Engineer: A phenylalanine on one of the target's helices meets two helices of our 91-residue minibinder. The target is a GPP34 family phosphoprotein from Eubacteriales.

Target sequence: MSDLSYTQEFLLCILKPQGTIPTFYSTQISTCLVAGGILELLNLNVISINDKKKIVVNNGTTLEKEYLRPLYQVICNSKKKDVKDIVSRYIFGTGKLLNEYIKSLSIPMVKENLISLETGGVFKTKTLYIPNEESVLRVVEKIRAEFLEGGPVSNETIILGALLYKSSAIKRYFSQYESDILKNRLNEVKKSKEGSFIKEMVDYIEALISVIGFIG

Starting binder: DDDDDDLGGDFEDGEMAVALNRQASFLKNLAALGVDDPRIARVLKKVERAQAKYAASGKNDSDPALQREVALAGKDVYKILLSVPIEVDDN

In silico complex, binder last:
Amino acid sequence: MSDLSYTQEFLLCILKPQGTIPTFYSTQISTCLVAGGILELLNLNVISINDKKKIVVNNGTTLEKEYLRPLYQVICNSKKKDVKDIVSRYIFGTGKLLNEYIKSLSIPMVKENLISLETGGVFKTKTLYIPNEESVLRVVEKIRAEFLEGGPVSNETIILGALLYKSSAIKRYFSQYESDILKNRLNEVKKSKEGSFIKEMVDYIEALISVIGFIG
Amino acid sequence: DDDDDDLGGDFEDGEMAVALNRQASFLKNLAALGVDDPRIARVLKKVERAQAKYAASGKNDSDPALQREVALAGKDVYKILLSVPIEVDDN
Repeated sequence: MSDLSYTQEFLLCILKPQGTIPTFYSTQISTCLVAGGILELLNLNVISINDKKKIVVNNGTTLEKEYLRPLYQVICNSKKKDVKDIVSRYIFGTGKLLNEYIKSLSIPMVKENLISLETGGVFKTKTLYIPNEESVLRVVEKIRAEFLEGGPVSNETIILGALLYKSSAIKRYFSQYESDILKNRLNEVKKSKEGSFIKEMVDYIEALISVIGFIG
Repeated sequence: DDDDDDLGGDFEDGEMAVALNRQASFLKNLAALGVDDPRIARVLKKVERAQAKYAASGKNDSDPALQREVALAGKDVYKILLSVPIEVDDN
């Protein structure tokens, strides 16, 4: 019933049933979580990106999506204002920034009972994010309906599909055959968005993942 | 560059091994892509030495000397990534 953003839908899809997050083990998943948040901030006109791939903070626009606050603050405090810089801070650190960001993303999802929180780990210090399986399946079936069954594809679903594919998380829910169809369909739909900001950002994020990611 | 407080810190539950593996995998991927940067080989040696020390320590995520080595290697990896151009393929 809740209106999840495509970044929150992505988070829901990458969570393991036992509540662990593979972001600690997957550079691609971590990059996609951060990239999704950057795309949301761009869509809200809270930030923009100039031709030199530098982020411009639009001080006249109020951030209404509180779950993006940790990412927004990292961006505002960045001296370089560079998408590579922001993403790499989340990937090559201790995981502190990423944990704070994931927790923030999850707050509205916990409130809506899409995720429940537990503690775990050797010292009971790690947060576990237990996904509601029915809610995961609803997101997966939306992707199936829009990409694999020939229906129209919204901008939000284009972004979500790109994140799932580039993170390799799509393999959890779709066979290799279905994944190949999804890839081809995604490329077709992106071409229909030629020249759009969404296609440009998705293409940049895909190129960035090719540089920093290894196949896990 | 000089703001690196979020690149060091506390590791738990095998987190140091994962951080080192991310650093090594990134550097190996750059080498496979043909990036010509002498820092890649040098920093990869630093990461591999840290991996060996971590294994020899009994996988001690709390070892301060290892934490410092991981953080310093992370700063080097970060600087290498910033210098790599991101080219969008035009098909």

Analyst: That is target F92, which touches binder F26, V77 and L81. Every structure and binding verdict here comes from computation rather than experiment.

Engineer: Does E12I+L81Q in the binder favour or disfavour binding?

Analyst: It strongly disfavours predicted binding. In the parent sequence, our best so far, loop residue E12 only grazes target K126, while L81 in helix 4 rests against target K84, S88, F92 and I212. The candidate has no reliable placement. Polar glutamine may suit that largely greasy patch poorly, but neither substitution is isolated.

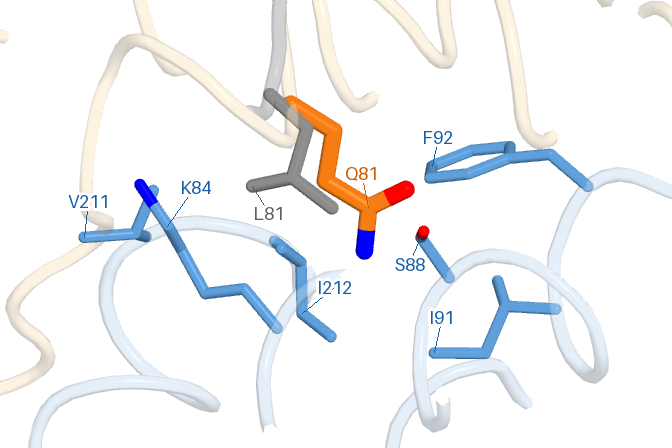
L81Q overlaid on the earlier pose, with the old side chain gray, the new one orange, and target residues including K84, F92 and I212 blue. These views use one predicted model apiece and draw its polar contacts as dashes; the description keeps to bonds found in a majority of the models.

Engineer: How does V77L affect affinity?

Analyst: Predicted affinity decreases. This helix 4 position still touches target F92, but the binder shifts. Its D6 gains hydrogen bonds to target T94, while contacts with target S30, V211 and F214 are lost. Leucine may be too bulky here.

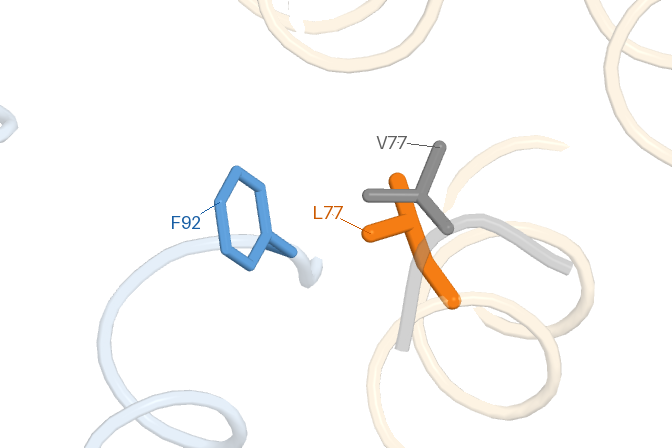
V77L beside target F92.

Engineer: Does N29R tighten or loosen the modelled complex?

Analyst: It loosens the modelled complex. N29, in helix 2, hydrogen-bonds to the backbone of target S210, V211 and G213. Arginine bonds to the backbone of target F214 instead, and in the shifted pose binder F26 leaves target V211 and I212. The short amide seems better matched to this stretch.

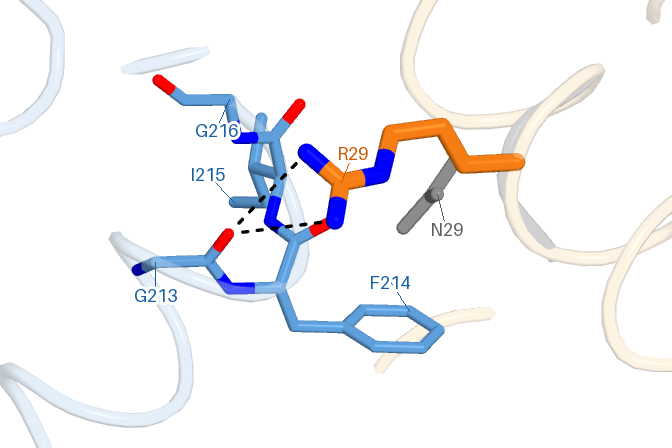
N29R near target G213, F214 and I215, with the old binder overlaid on the new pose.

Engineer: Does L7F+V77I outperform the parent sequence?

Analyst: No, it is predicted to underperform. Beforehand, L7 in helix 1 brushes target G93 and T94, and V77 meets target F92. The candidate's placement is uncertain, so contacts cannot tell us which substitution is responsible.

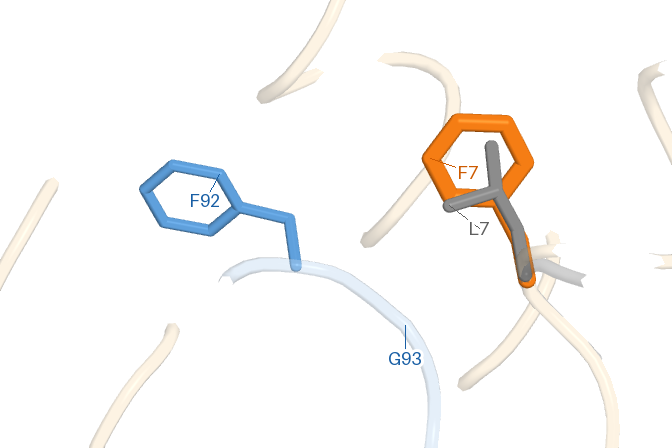
L7F beside target F92 and G93.

Engineer: Is N29E favourable for binding?

Analyst: It disfavours binding in the model. Glutamate lies against target F214 without asparagine's backbone bonds, the pose moves, and binder F26 again loses target V211 and I212. A carboxylate cannot donate hydrogen bonds to backbone carbonyls, which may explain this.

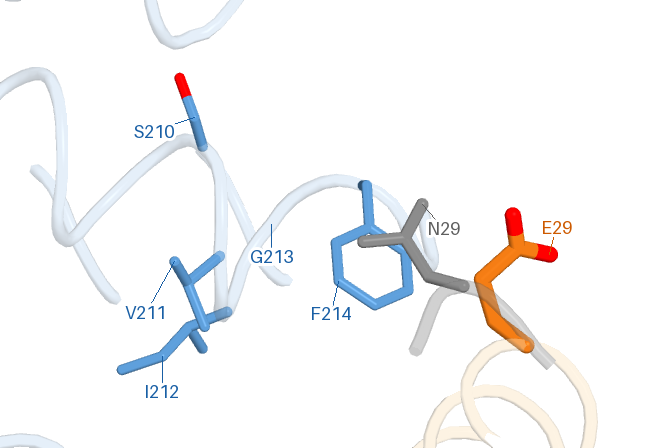
N29E beside target S210 through F214.

Engineer: What does D13E+L81M do to affinity?

Analyst: Predicted affinity increases greatly, and this becomes the parent sequence. Loop residue D13 only skims the target, whereas the longer glutamate hydrogen-bonds to the backbone of target V122 and leans on V122 and K126. M81 keeps target K84, F92 and I212 and adds V211, giving up S88 and a backbone bond to K84. Glutamate's reach and methionine's flexibility could both help, but their shares are unknown.

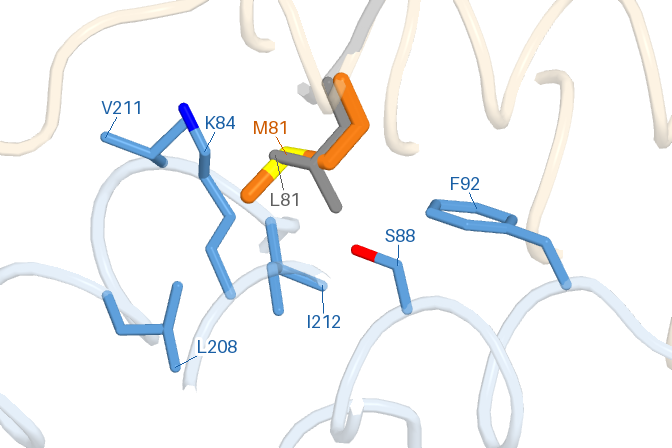
L81M among target K84, F92, V211 and I212.

Engineer: Is the complex tighter or looser with R22N?

Analyst: Neither; predicted binding is about the same, so R22 stays. From helix 2, arginine hydrogen-bonds to target S30 and the I91 backbone. Asparagine keeps the I91 bond, trades S30 for target S26 and touches T27, so one polar arrangement apparently replaces another.

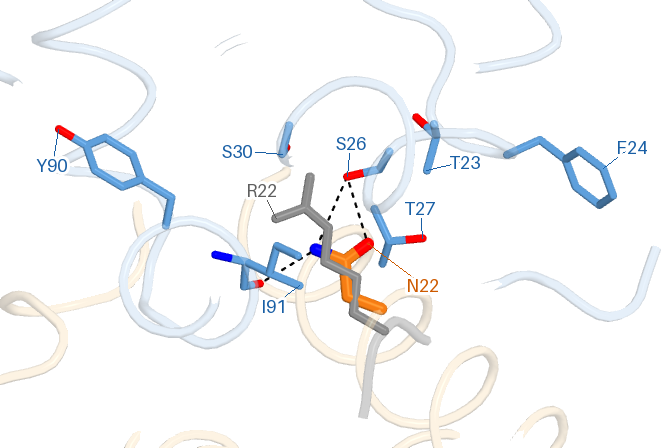
R22N near target S26, T27, S30 and I91.

Engineer: Would you say V88P outperforms the parent sequence?

Analyst: No, its predicted binding is far weaker. Both valine and proline in this loop contact target D203 and Y204, so the contacts leave the drop unexplained. Proline's restricted backbone is one possible cause.

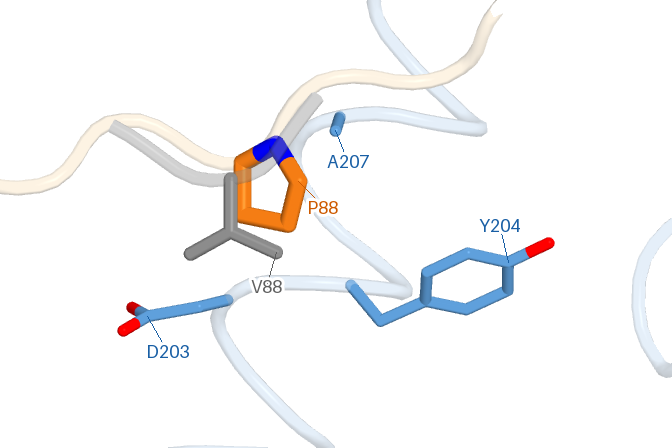
V88P beside target D203, Y204 and A207.

Engineer: Does F26I favour or disfavour binding?

Analyst: It heavily disfavours predicted binding. The F26 ring, on helix 2, spans target F92, V211 and I212. With isoleucine, no dependable pose emerges. A smaller, branched side chain probably cannot bridge that hydrophobic surface.

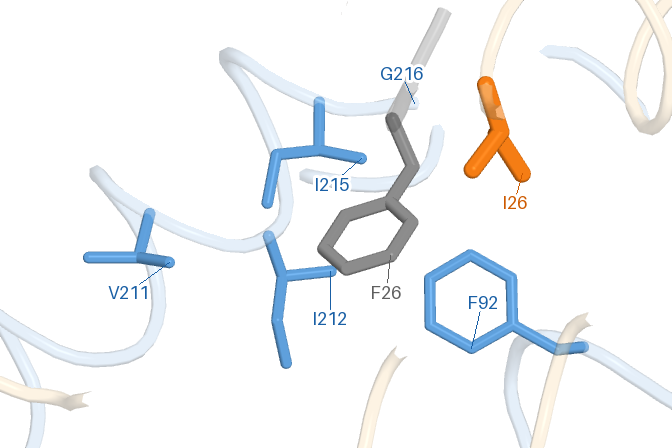
F26I near target F92, V211 and I212.

Engineer: What is the effect of L7F alone on affinity?

Analyst: Computed affinity increases, and the substitution is carried forward. In the current parent sequence, L7 touches target R89 and G93 and shares a backbone hydrogen bond with T94. Phenylalanine drops that bond but also reaches target F92, while binder D6 gains a salt bridge to R89. This casts suspicion on V77I in the earlier pair, although the parent sequence differs.

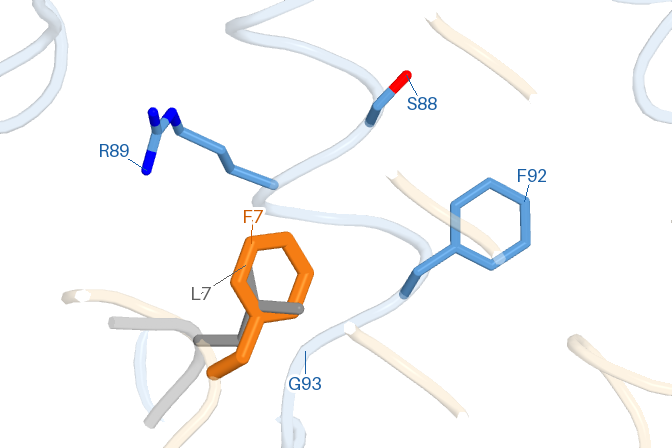
L7F beside target R89, F92 and G93.

Engineer: Does V77A tighten or loosen the complex?

Analyst: It tightens the modelled complex and joins the parent sequence. Alanine still touches target F92, though binder F7 no longer does. Binder G8 gains a backbone bond to target T94, and binder S25 meets target I215. Given the leucine result, I infer that a small residue here lets the surrounding interface settle.

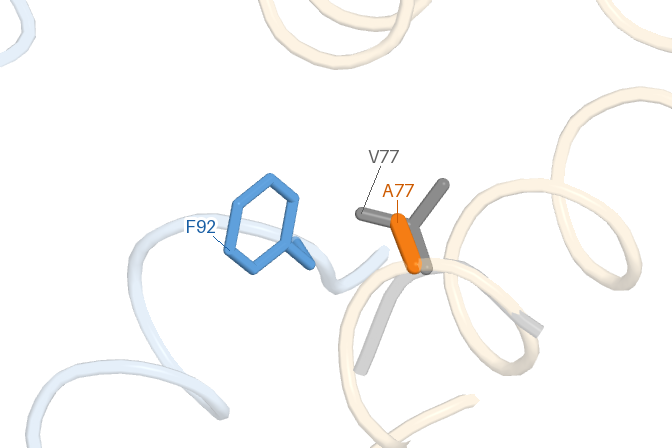
V77A beside target F92.

Engineer: Does N29R outperform this updated parent sequence?

Analyst: No, it again underperforms in the prediction. Asparagine bonds to the backbone of target S210 and V211, while arginine finds no lasting partner. Its length probably carries its donor groups past those sites.

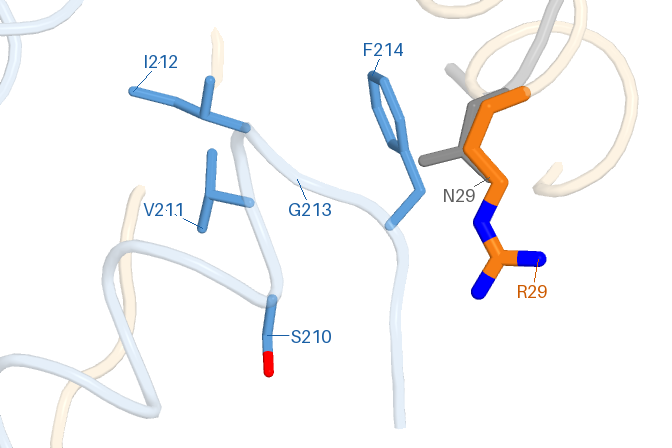
N29R near target S210 through F214.

Engineer: Is R22F favourable or unfavourable?

Analyst: It disfavours predicted binding. Arginine here hydrogen-bonds to target S30 and the backbone of T23 and I91. Phenylalanine merely rests on target T27 and I215, and binder F26 loses target V211. Since asparagine is tolerated, hydrogen bonding seems to matter more than charge or bulk.

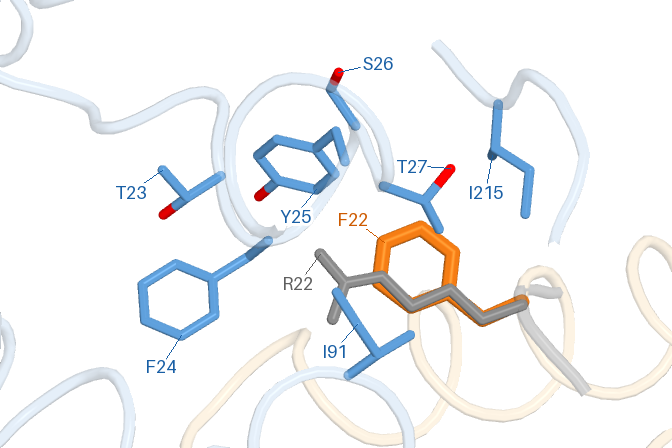
R22F among target T23, T27, I91 and I215.

Engineer: How does affinity respond to N29I?

Analyst: Expected affinity decreases. Isoleucine touches target F214, but its side chain cannot hydrogen-bond to the backbone of S210 and V211. Every replacement tried here loses those bonds, which suggests they are what asparagine contributes.

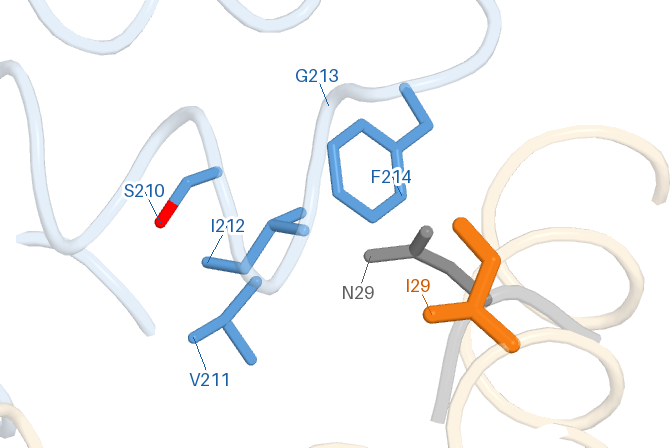
N29I beside target S210 through F214.

Engineer: Does S25K tighten or loosen the complex?

Analyst: Neither; modelled binding is on par, so S25 stays. Serine, in helix 2, touches target I215. Lysine adds target G213, and binder E15 meets target Y25, without discernible benefit.

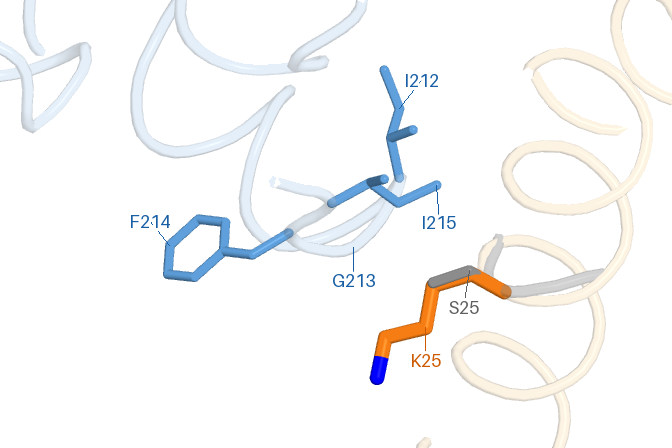
S25K near target I212 through I215.

Engineer: Which design comes out best overall?

Analyst: The one carrying L7F+D13E+V77A+L81M. It is predicted to bind far better than the start, with a confidently modelled interface.

Final binder: DDDDDDFGGDFEEGEMAVALNRQASFLKNLAALGVDDPRIARVLKKVERAQAKYAASGKNDSDPALQREVALAGKDAYKIMLSVPIEVDDN

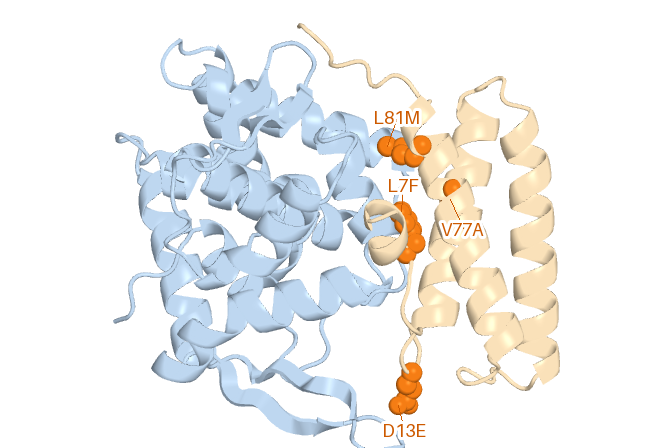
The whole final complex, with the target pale blue, the binder pale orange, and side chains that differ from the start as orange spheres.

Engineer: What does this target want from a binder?

Analyst: The predictions favour a closely fitted hydrophobic centre: aromatic F26 and flexible M81 against target F92, V211 and I212, with small A77 beside F92. Around it, they favour aromatic F7 against target R89 and G93, the short amide of N29 on the target's S210 and V211 backbone, and a hydrogen-bonding side chain at binder position 22 near target I91. Binder E13 reaches target V122, though its benefit is seen only together with M81.

They argue against leucine at binder position 77, isoleucine at 26, phenylalanine at 22, proline at 88, and charged or greasy replacements at 29. Glutamine at 81 and isoleucine at 77 are also suspect, but each appears only alongside another substitution.